# An antibody interface on a MarR-type protein

The target was an HTH MarR-type domain-containing protein from Lactobacillales, possibly a single domain of the full protein.

Target sequence: MNTAYLLLNASKKLKYNLNQTMEHYGLTAQQWAVIQRIGQSEESLTAGQISQSLDIDKQTLSGIIKRLEEKNLIVRHRVPTDRRAFLLHLSSDEEKDLRLYKKASEEVLEQFLSPLTLTERETLDHLLSKLQYEGENG

The binder was an antibody Fv, with heavy (HC) and light (LC) chains each numbered sequentially.

Starting design: VH: EVQLVESGAEVKKPGSSVKVSCKASGGIFRAYSITWVRQAPGQGLEWVGGFNNYSRKANYAQKFQGRVTITADESTSTAYMELTSLTSEDTAVYYCARIKNWWFSGFLPWGQGTLVTVSS VL: DIQLTQSPSSLSASVGDRVTITCQASQDISSWLNWYQQKPGKAPNLLIYDAYNLRTGVPSRFRGSGSGTDFTFTISSLQPEDIATYYCQQSYSDSYTFGQGTRLEIK

The site spanned a helix and loop from target W32 to E43, strands bearing V75, H77, H89 and L90, and a highly charged helical stretch from E94 to E110. Below, residues without an HC or LC label belong to the target. All structures and outcomes described here were computed, not measured. Each design was made from, and compared with, the best so far, called the template.

## HC CDR2 and the neighbouring loops

HC Y54I + LC Y49F + LC S91D ranked lower than the starting design. HC Y54 had rested against V75 and D93, while LC Y49 and LC S91 only grazed Q40 and R99. The variant could not be placed reliably, so the responsible replacement remained unknown.

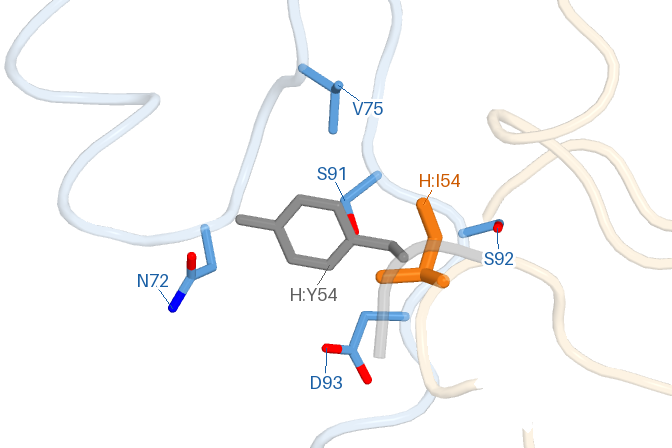
HC Y54I near target V75 and D93, with the old side chain gray, the new one orange and target residues blue. The close-ups each come from a single predicted structure, whose polar contacts are dashed; only those that persist from model to model count as bonds in the text.

HC S55N left the ranking essentially unchanged. Neither serine nor asparagine made a lasting contact, which probably explained the tolerance.

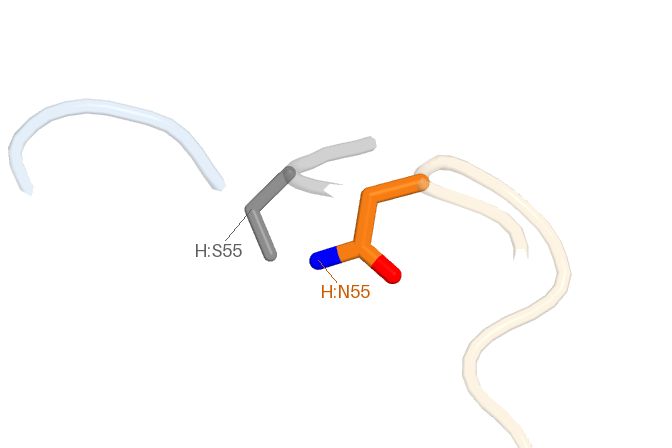
HC S55N, with no target residue close enough to be drawn.

With LC Y92L, the modelled interaction was about as strong as before. Both residues hydrogen-bonded to R99 through their own backbone, a contact that needs no aromatic ring. The starting design remained the template.

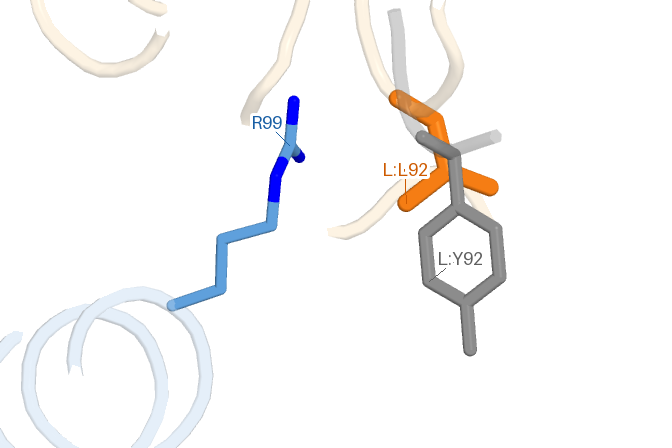
LC Y92L beside target R99.

HC Y54W + HC F104M + LC D50L was a far poorer predicted binder and yielded no dependable pose. It altered the residues lying against V75, D93 and E42, and removed the carboxylate that paired with K102. Losing that salt bridge was a plausible cause, although it was not tested alone.

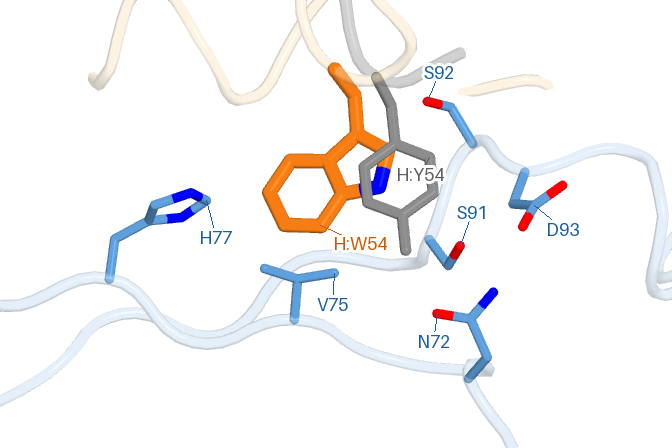
HC Y54W, laid onto the template's pose, near target V75, H77 and D93.

## LC CDR1 and the charged helix

LC S30Y strengthened the modelled interaction and became the template. Serine had scarcely reached K103 and E106, whereas tyrosine lay against K103 and E107 and hydrogen-bonded to E107. Tyrosine probably suited this surface because its ring can cover the aliphatic stems of charged residues while its hydroxyl meets a carboxylate.

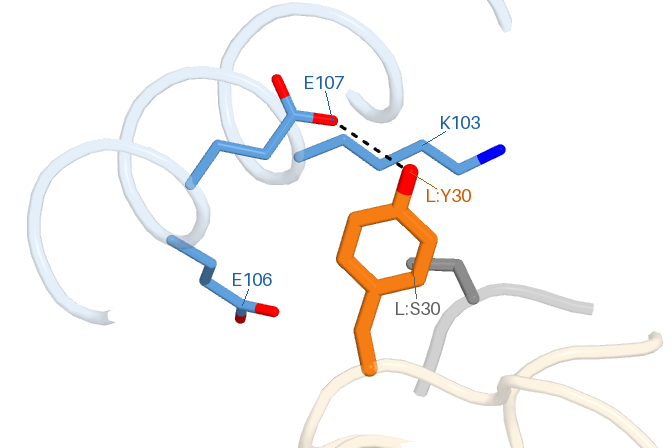
LC S30Y beside target K103, E106 and E107.

LC Y30K + LC Y49S + LC R55L ranked lower. Despite its complementary charge, the lysine only brushed E106 and E107. LC S49 lost a marginal contact with Q40, and LC L55 still touched E42 but could not form the arginine's salt bridge. Any of these losses could have contributed.

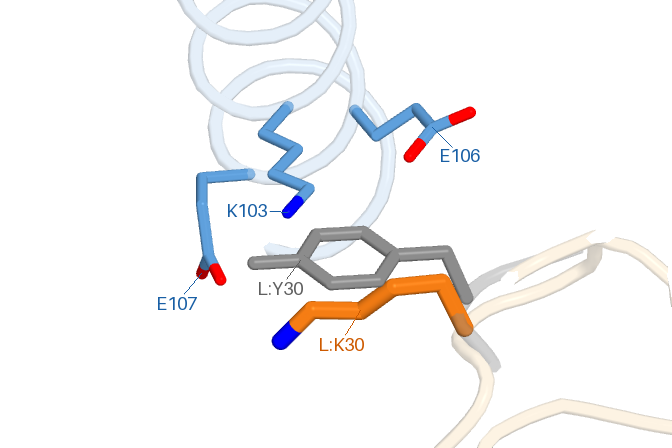
LC Y30K beside target K103, E106 and E107.

## HC CDR3 at the centre of the site

HC F104M weakened the modelled interaction. Phenylalanine had lain against S41 and E42, with a main-chain hydrogen bond to G39. Methionine touched Q40 and E42 without that bond, and LC Y30 lost its hold on E107. The rigid ring may have positioned the loop better than a flexible chain.

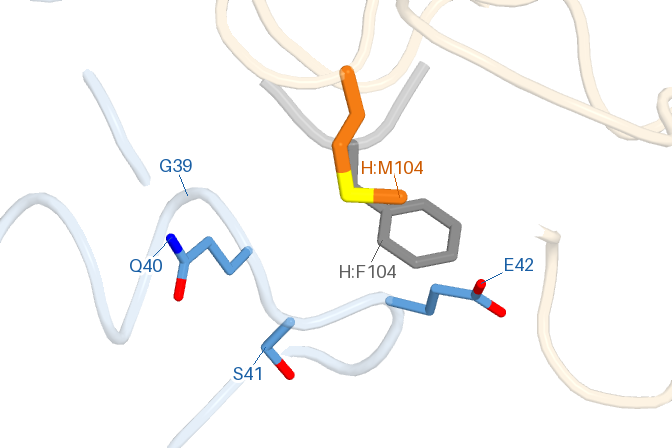
HC F104M beside target G39, Q40, S41 and E42.

HC R98K ranked far lower, with no reliable docking position. The arginine had hydrogen-bonded to the backbone of E42. Since lysine preserved the charge, the reach or bonding geometry of the guanidinium group probably mattered, although this contact hardly explained so large a change.

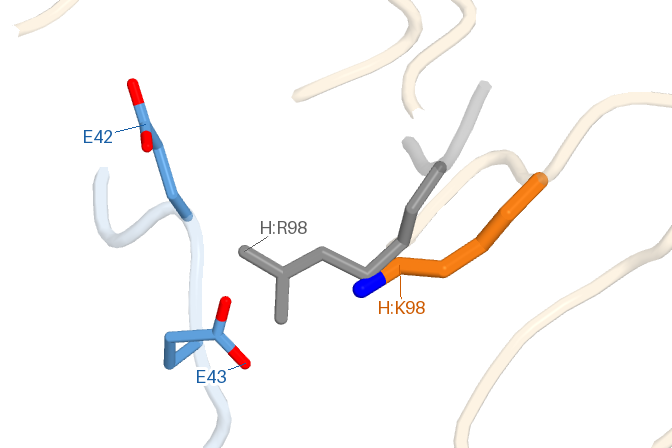
HC R98K near target E42 and E43.

HC W102Y was a poorer predicted binder. Tyrosine retained the tryptophan's contacts with L98, R99 and K102 but not those with L90 and E95. It apparently covered less of the site without offering anything in return.

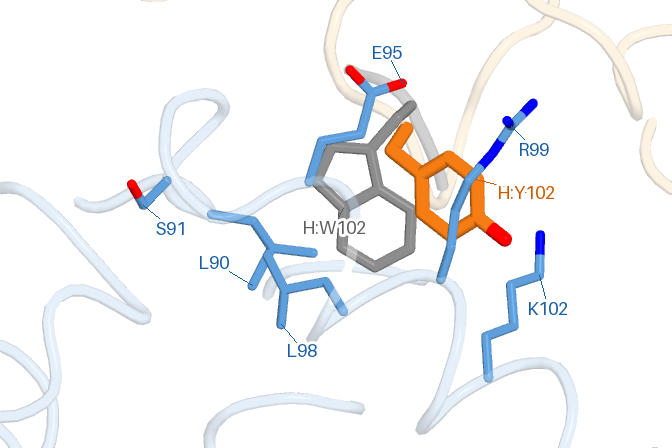
HC W102Y among target L90, E95, L98, R99 and K102.

HC W103L ranked higher and was carried forward. Tryptophan had spread across W32, Q36, G39, Q40, L90 and K102. Leucine kept G39, L90 and K102 and reached I35, suggesting that a compact aliphatic group fitted this largely hydrophobic recess better. Nearby, HC N52 and HC S55 gained hydrogen bonds to the S92 backbone and E94, respectively.

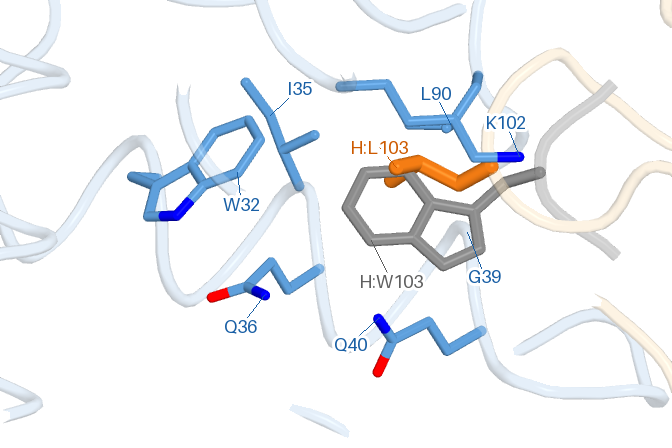
HC W103L among target W32, I35, Q36, G39, Q40, L90 and K102.

## The strand face and the helical surfaces

With HC I28T + HC A31Y + HC S55Y, the modelled interaction became much weaker. HC T28 kept H77 but lost H89, and HC Y31 extended over V75, H77 and H89 while losing the alanine's backbone bond to S92. HC Y55 exchanged E94 for S92, and a salt bridge from HC K57 to E94 disappeared. The effects could not be separated.

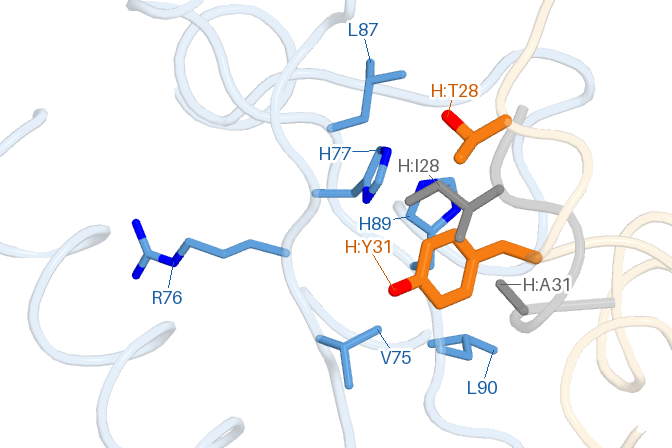
HC A31Y and HC I28T beside target V75, H77, L87 and H89.

HC L103Y ranked lower. Tyrosine recovered the earlier tryptophan's footprint and hydrogen-bonded to Q36 and Q40, but lost I35, while HC S55 and HC K57 lost E94. Both aromatics therefore trailed leucine, suggesting that fit counted for more here than added polar bonds.

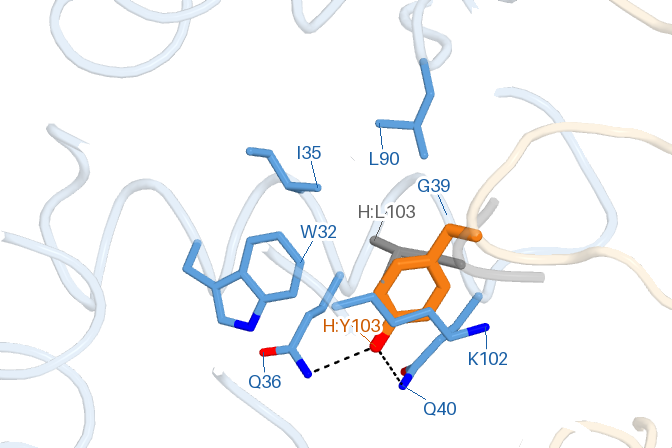
HC L103Y among target W32, I35, Q36, Q40 and L90.

LC W32D gave a poorer predicted binder. The tryptophan had covered R99, K102 and K103 and hydrogen-bonded to E106. Aspartate formed a salt bridge with K102 but sat close to the like-charged E106. Repulsion and lost packing probably outweighed the new pairing.

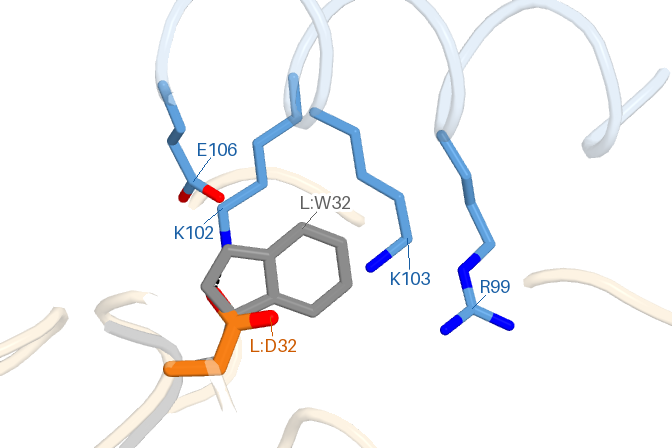
LC W32D beside target R99, K102, K103 and E106.

HC A31Y + HC W102R + HC S105A strengthened the modelled interaction and became the template. HC Y31 added V75 to the alanine's contact with H89. HC R102 gave up the tryptophan's broad packing, including I35, L90 and L98, for a salt bridge with E95 and a backbone bond to K102, despite the nearby positive R99. HC A105 shed a slight contact with K102. The salt bridge may have helped, but no replacement was isolated, and HC A31Y had also appeared in a much lower-ranking combination.

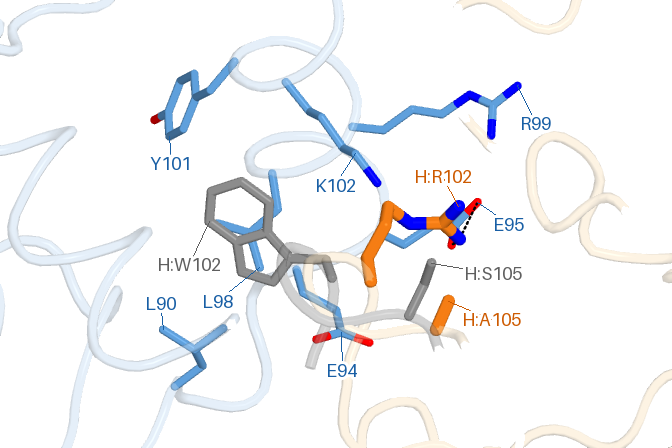
HC W102R and HC S105A near target E95, L98, R99 and K102.

## Polar contacts around the centre

LC R55Q ranked lower. Glutamine still hydrogen-bonded to E42, but the arginine's salt bridge and packing were gone. As with the earlier combination containing LC R55L, the result suggested that E42 favored a positive partner.

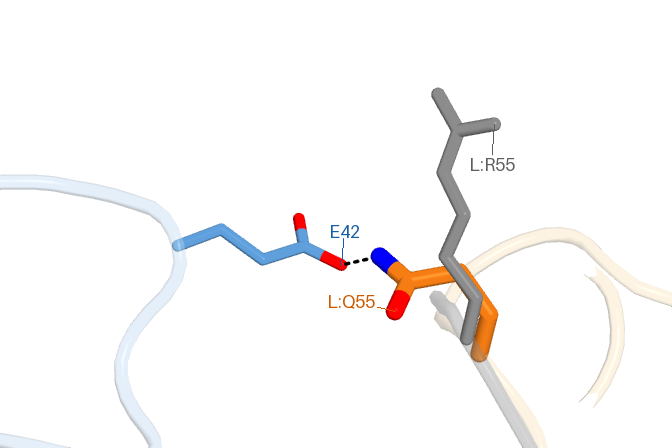
LC R55Q beside target E42.

The modelled interaction weakened with HC Y31V + HC R102M + LC S31P. Valine retained H89 but not V75, and methionine lay against L98 and R99 without the salt bridge to E95. Proline, lacking both an amide hydrogen and a hydroxyl, merely touched E106 where serine had hydrogen-bonded to it. Each replacement removed something, so none could be singled out.

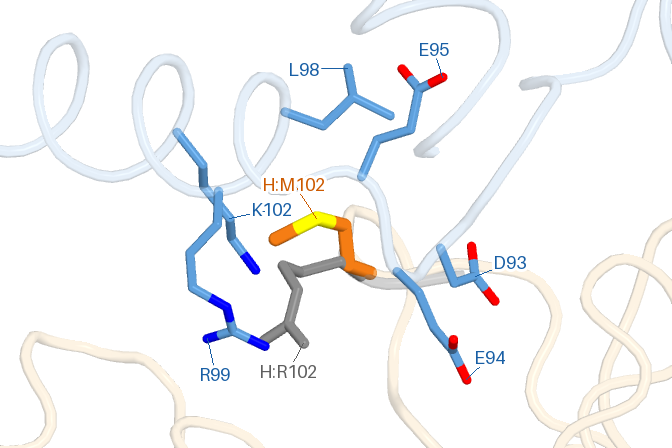
HC R102M near target E95, L98, R99 and K102.

HC N52D + HC Y54E + LC Y92W was a far poorer predicted binder. Both new acids hydrogen-bonded to S92, where HC N52 had made no stable contact, but the packing of HC Y54 against S91 and E94 was lost. LC W92 kept the backbone bond to R99 and lost K103. Adding negative charge near D93, E94 and E95 may have been costly.

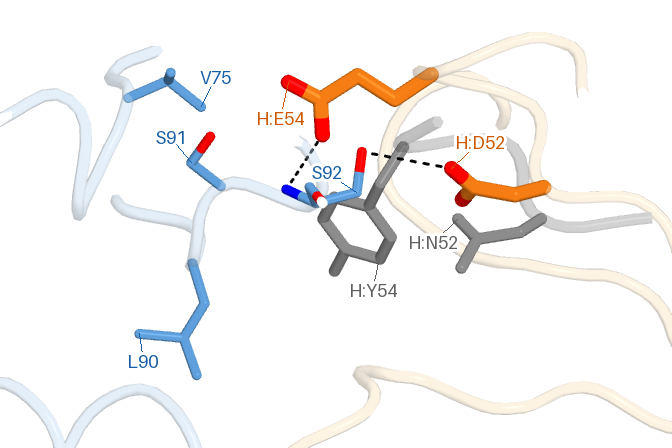
HC Y54E and HC N52D near target V75, L90, S91 and S92, with the template laid onto the new pose.

## What the target asks of a binder

The best design carried HC A31Y + HC W102R + HC W103L + HC S105A + LC S30Y. It ranked far above the start, and its interface was predicted with confidence.

Final design: VH: EVQLVESGAEVKKPGSSVKVSCKASGGIFRYYSITWVRQAPGQGLEWVGGFNNYSRKANYAQKFQGRVTITADESTSTAYMELTSLTSEDTAVYYCARIKNRLFAGFLPWGQGTLVTVSS VL: DIQLTQSPSSLSASVGDRVTITCQASQDIYSWLNWYQQKPGKAPNLLIYDAYNLRTGVPSRFRGSGSGTDFTFTISSLQPEDIATYYCQQSYSDSYTFGQGTRLEIK

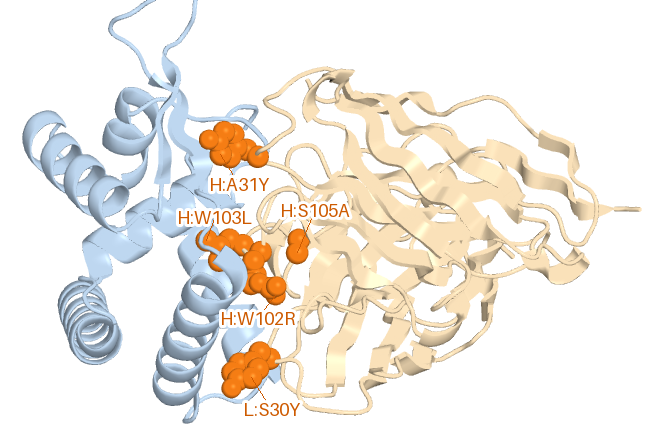
The whole complex, with the target pale blue, the binder pale orange and side chains differing from the start as orange spheres.

At the centre, the predictions favored a compact aliphatic residue at HC 103 against I35 and L90, with phenylalanine at HC 104 and arginine at HC 98 and LC 55 around the E42 loop. Along the charged helix, they favored tyrosine at LC 30 and tryptophan at LC 32, which combined packing with hydrogen bonds to E107 and E106.

Evidence from combined replacements was less direct. It supported arginine at HC 102 facing E95, aspartate at LC 50 facing K102, a hydrogen-bond donor at LC 31, and tyrosines at HC 31 and HC 54 over the strands and adjoining loop.

The predictions argued against bulky aromatics at HC 103, tyrosine at HC 102, lysine at HC 98, and acids beside the target's own carboxylates. A new hydrogen bond or salt bridge was generally not enough when it came at the expense of well-fitted packing.